User: The target is Sm-like protein LSM1A: MSWAAPDDIFFSTSLAAYLDKKLLVLLRDGRKLMGLLRSFDQFANAVLEEAYERVIVGDLYCDIPLGLYIIRGENVVLIGELDVEKEELPAHMVQVPEAEIKRAQKAEKEEMLLKGTMRKRMEFLDLD
The starting minibinder is: EIRVYEKDGRIYVQARIGGYNFLLIGLDSKNKEYYEKIRKAKSEEEIREFLKKILKEKLLIEVQ

Structure prediction before any mutation:
Amino acid sequence: MSWAAPDDIFFSTSLAAYLDKKLLVLLRDGRKLMGLLRSFDQFANAVLEEAYERVIVGDLYCDIPLGLYIIRGENVVLIGELDVEKEELPAHMVQVPEAEIKRAQKAEKEEMLLKGTMRKRMEFLDLD
Amino acid sequence: EIRVYEKDGRIYVQARIGGYNFLLIGLDSKNKEYYEKIRKAKSEEEIREFLKKILKEKLLIEVQ
């Protein structure tokens, strides 16, 4: 069914079904959030309770608690209901402390930037 | 089971996978890979497999 006032009606109708449910959210910058949907508005701004960010670097991960967290709708790519029984990560994934996952994340980003920067400088002379 | 809407250069997808509902929202030219993949899909099954791929690869979540 097509919607006549798409953003307002679509979000109000769709998000209302998720109230008080545990959601997963993928943001435009790649962050992955989980939490209980407590409120939302017509722009898909949302308040998550007991929220956490799942950071994944290679085979390492960490769930970083955020508590009460406000999501700006403009940054949302995917929203889905999270089933705890289906949430289990693959067995090879290793949980590490926040400090370790942040070091791994920084190292991965620096490696990608170094490789990307060298390629972009060469490709910049040839175009991106 | 899968509904796709486009408005103001953005694509919205409502999909039911594994008995649960998912919303892709805000797909636009800034998410070019995702945006073009949905626009060029020839069937609901193609979109479903793409959504399963995103869930598995980005979130490490497998749904039926």

Model: Every structure and binding effect discussed here is computed, not measured.

User: What happens with L to F at position 23 and I to Q at 25, in the binder's third strand, plus D to A at loop position 28?

Model: This candidate is predicted to bind more weakly. Originally, binder L23 pairs backbones with target I79 and touches S14 and Y18, while binder I25 rests against target F11 and I79. The candidate cannot be placed reliably, and no single mutation can be blamed.

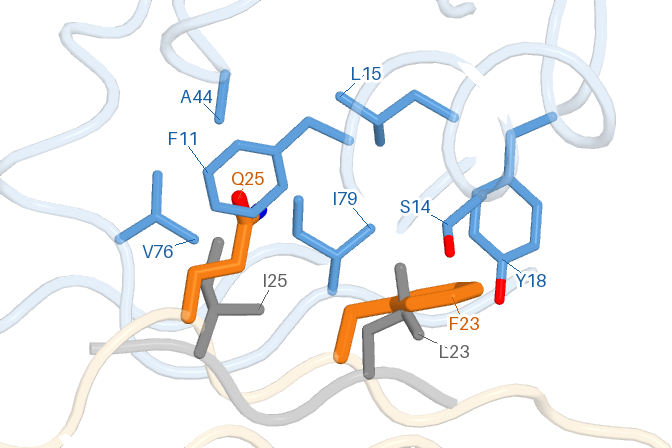
L to F at 23 and I to Q at 25, overlaid on the earlier pose, with old side chains gray, new ones orange and target residues including F11, Y18 and I79 blue. Throughout, dashed lines are the polar contacts of just the one model drawn; the description keeps to bonds found in a majority of the models.

User: And L to Y at position 59, in the second helix?

Model: Predicted affinity is lower. Binder L59 lies against target L24 and K32. Tyrosine may be too bulky here, though there is no dependable pose to check.

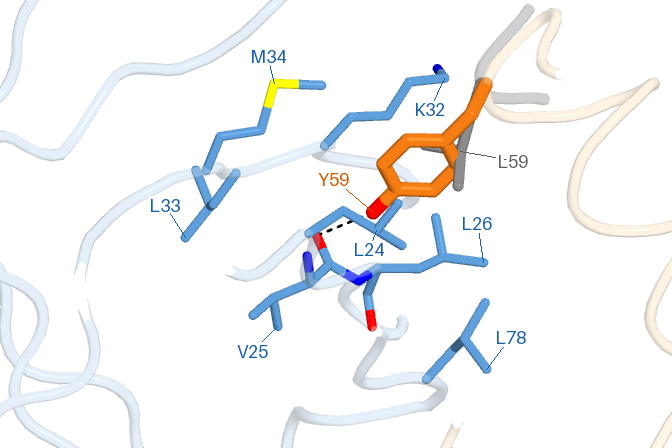
L to Y at 59, near target L24 and K32.

User: What about L to A at position 59?

Model: The modelled interface deteriorates sharply. Placement is uncertain, but alanine is probably too short to cover target L24 and K32.

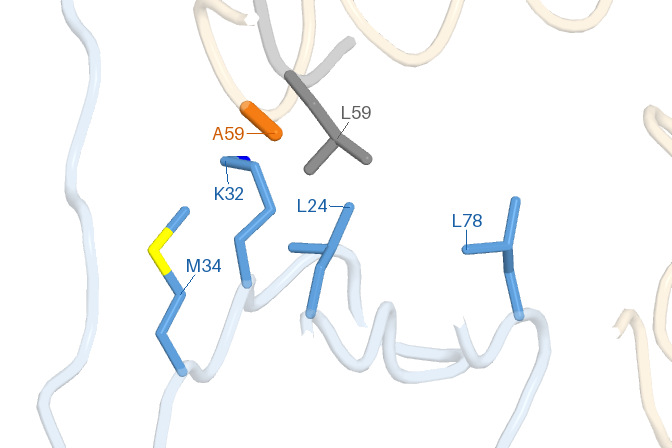
L to A at 59, beside target L24 and K32.

User: How does L to E at position 27, in the third strand, fare?

Model: It is predicted to strengthen binding, making this candidate the current lead. The leucine only grazes target V77, and glutamate finds no lasting partner. The binder shifts and its L24 gains contact with V77, so the benefit may be indirect.

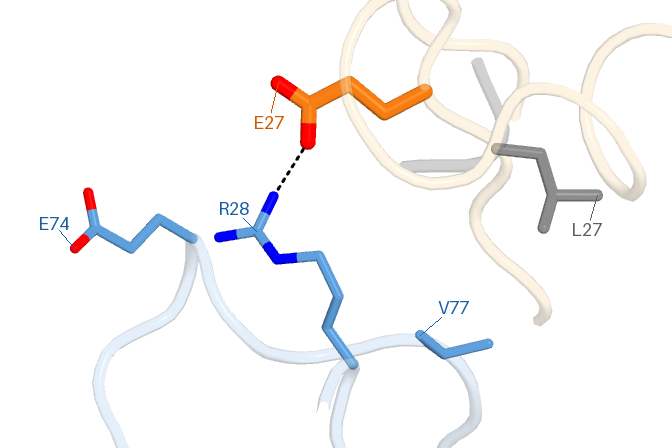
L to E at 27, with target R28, E74 and V77.

User: With E27 in place, what does L to Y at position 59 do?

Model: Predicted affinity is essentially unchanged, so the current lead keeps leucine. Tyrosine still touches target L24 and K32, reaches M34 and hydrogen-bonds to the V25 backbone, while binder L55 meets target L24. These extra contacts bring no evident gain.

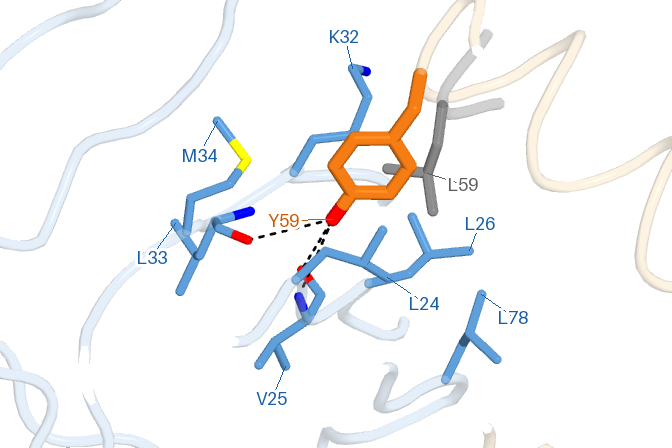
L to Y at 59, among target L24, V25, K32 and M34.

User: And L to D at position 60, in the loop after that helix?

Model: This candidate is predicted to bind far more weakly. Binder L60 covers a hydrophobic patch of target I56, L89, P90 and M93, whereas aspartate just brushes I56. The binder moves, bringing its L59 against target L26. A short, charged side chain probably suits this patch poorly.

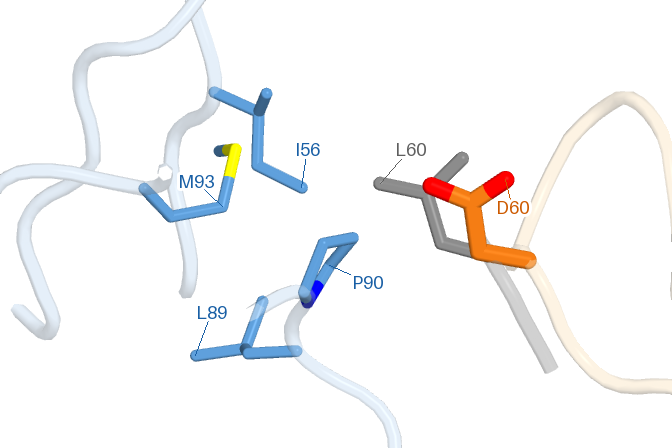
L to D at 60, with target I56, L89, P90 and M93.

User: What about Y to I at position 5, in the first strand, with K to R at helical positions 40 and 56?

Model: The modelled interface improves, and all three mutations enter the current lead. Binder I5 sits against target F10, which Y5 only skims, and binder Q14 also reaches F10. Neither arginine holds a target contact, which suggests better hydrophobic packing is responsible, although I5 is not tested alone.

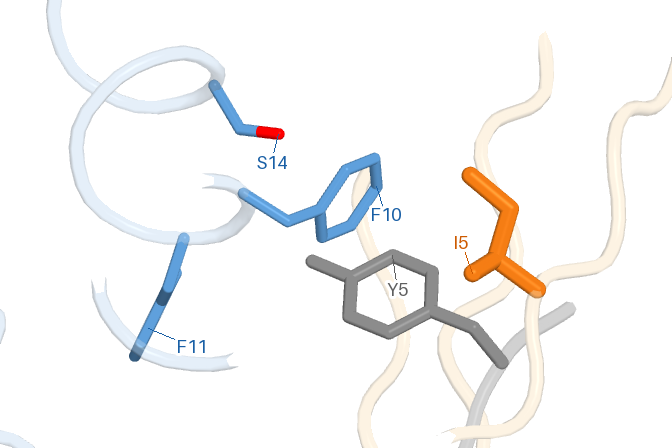
Y to I at 5, near target F10, F11 and S14.

User: How does L to Y at position 59 do on this background?

Model: Predicted affinity is much lower. Leucine's contacts with target L24 and K32 give way to an uncertain pose, leaving the drop unexplained. A previously neutral mutation evidently depends on the surrounding sequence.

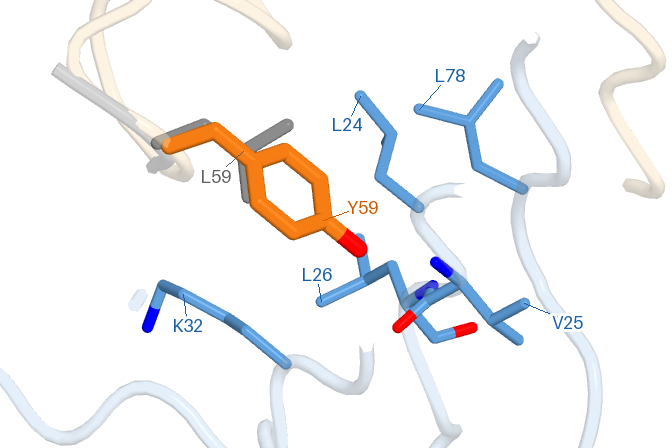
L to Y at 59, beside target L24, L26 and K32.

User: And next door, K to Y at position 58?

Model: It is predicted to weaken binding greatly. Binder K58 leans on target L26, presumably through its flexible carbon chain. A rigid ring may not fit, but no trustworthy placement emerges.

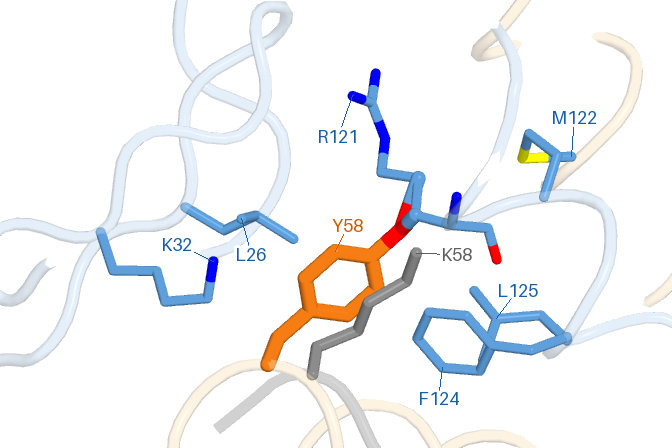
K to Y at 58, near target L26 and K32.

User: What follows from F to L at position 22 and I to R at 25, both in the third strand?

Model: This candidate is predicted to bind more tightly and becomes the current lead. Binder R25 keeps isoleucine's contact with target F11 and backbone pairing with V77, adding a salt bridge to D8 and hydrogen bonds to the G73 and V76 backbones. Binder R10 also engages target D7 and D8.

Binder L22 touches target L78 and G80 more lightly than F22, and binder Q14, N21 and L51 lose packing against target F10, Y18 and L78, respectively. The polar network plausibly outweighs these losses, though the two mutations are not separated.

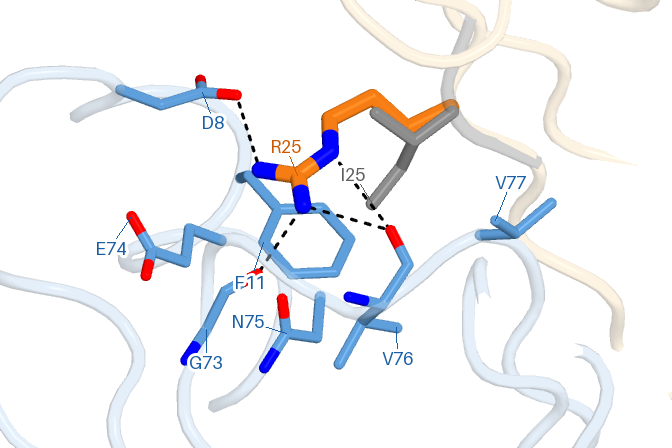
I to R at 25, among target D8, F11, G73, V76 and V77.

User: Consider Y to R at position 20, in the third strand, with I to Q at 54 and L to R at 55, in the second helix.

Model: The modelled interface deteriorates severely. In the current lead, Y20 rests on target L24 and L82, while binder I54 and L55 graze target L78. Polar replacements may spoil this hydrophobic packing, but their individual effects and the pose are unresolved.

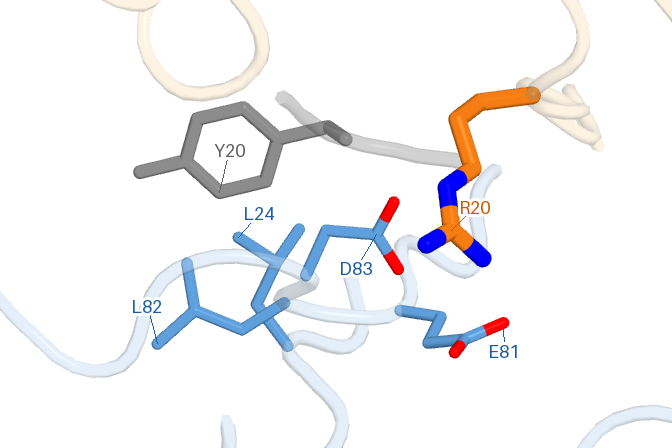
Y to R at 20, overlaid on the earlier pose beside target L24 and L82.

User: What about N to A at loop position 31?

Model: Predicted affinity is far lower. Binder N31 makes only glancing contact with target V77, and alanine maintains none. That small difference does not explain so large an effect.

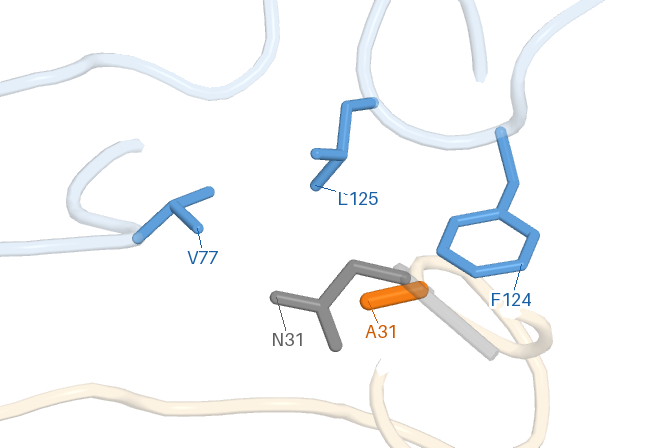
N to A at 31, with target V77, F124 and L125.

User: And R to W at position 25?

Model: This mutation is predicted to weaken binding substantially. Tryptophan keeps the backbone pairing with target V77 and touches F11, A44 and V76, but loses arginine's salt bridge and hydrogen bonds to G73 and V76. The binder shifts, its N21 regaining target Y18 while its R10 loses contacts with target D7 and D8. Hydrophobic bulk apparently cannot replace the polar network.

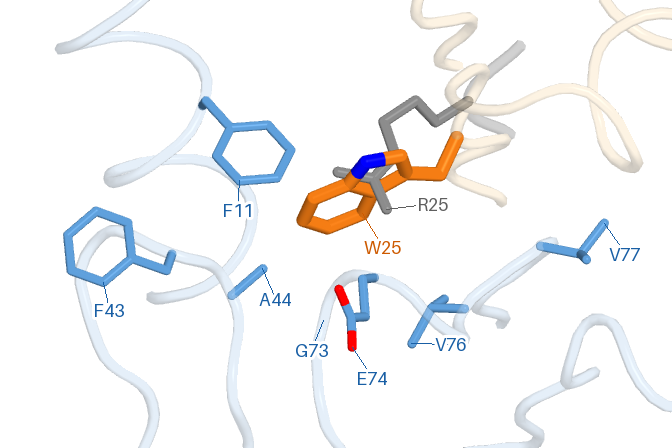
R to W at 25, near target F11, A44 and V76.

User: How about I to W at position 5, R to Y at 16 in the second strand, and N to V at 31?

Model: The candidate is predicted to bind much more weakly. It replaces binder I5, which contacts target F10, and removes binder R16's salt bridge to target D83. Without a reliable pose, any of the three mutations could be responsible.

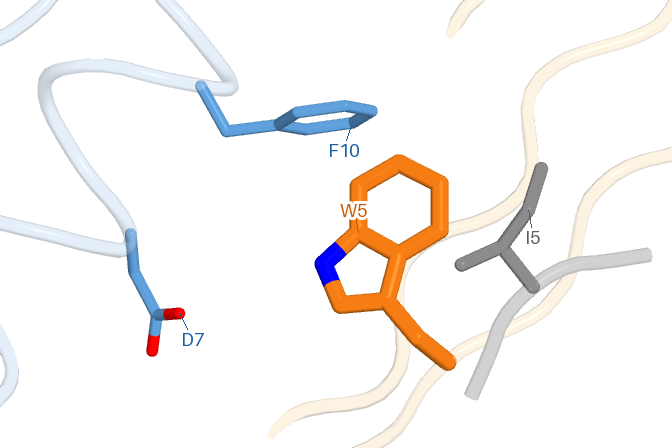
I to W at 5, beside target D7 and F10.

User: What does L to K at position 60 do?

Model: Predicted affinity is higher, so K60 joins the current lead. Lysine retains target I56 and M93 but gives up L89. Unlike aspartate, it may be long enough to pack while keeping its charge exposed. Binder E62 gains target P90, although binder K58 loses target L26 and binder E27 approaches the like-charged target D8. These mixed changes only partly explain the gain.

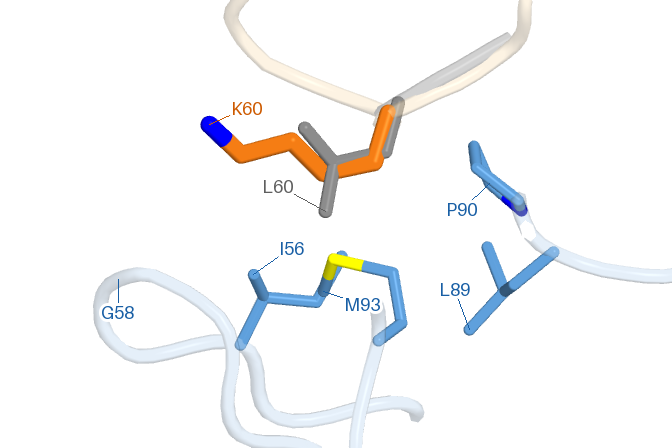
L to K at 60, with target I56, L89, P90 and M93.

User: And R to K at position 10, in the second strand, with L to I at 59?

Model: The modelled interface deteriorates markedly. Binder K10 still touches target D8 but lacks arginine's salt bridges to D7 and D8 and its hydrogen bond to the D7 backbone. Binder I59 keeps target L24 and K32 and adds L26, while binder Y12 and K58 gain contacts with target F11 and K32, respectively. Losing arginine seems the likelier cause, but neither mutation is isolated.

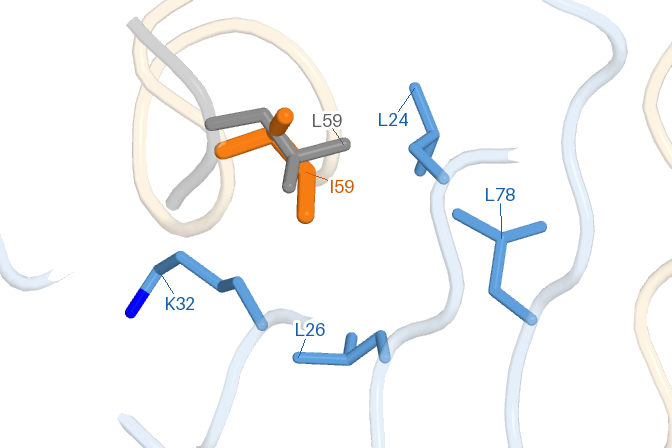
L to I at 59, among target L24, L26 and K32.

User: Which design is best overall, and what does this target want?

Model: The current lead, predicted to bind far more tightly than the start, carries I5, L22, R25, E27, R40, R56 and K60: EIRVIEKDGRIYVQARIGGYNLLLRGEDSKNKEYYEKIRRAKSEEEIREFLKKILREKLKIEVQ

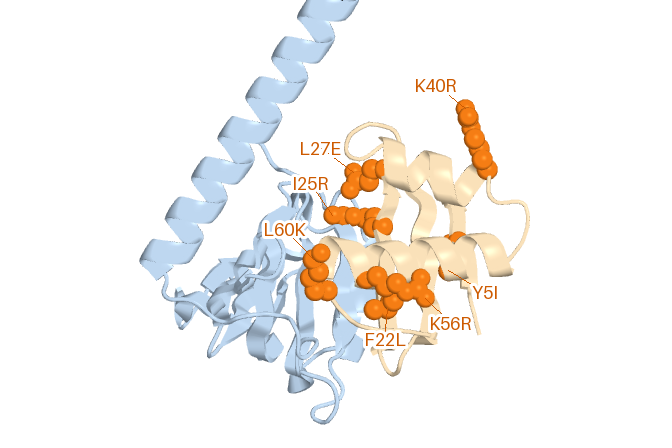
The final complex, with the target pale blue, the binder pale orange and side chains that differ from the start as orange spheres.

The predictions favor a binder strand whose N21, L23 and R25 pair backbones with target E81, I79 and V77. Around it, they favor hydrophobic packing: binder I5 on target F10, Y20 on target L24 and L82, L23 on target F11 and Y18, and L59 on target L24 and K32. Arginines at binder positions 10 and 25 appear to suit the acidic patch at target D7 and D8, and lysine at 60 does best beside target I56 and M93. Binder E27 and N31 are also preferred, for less obvious reasons.

They disfavor tryptophan at binder position 25, alanine at 31 or 59, tyrosine at 58 and aspartate at 60, while tyrosine at 59 is neutral at best.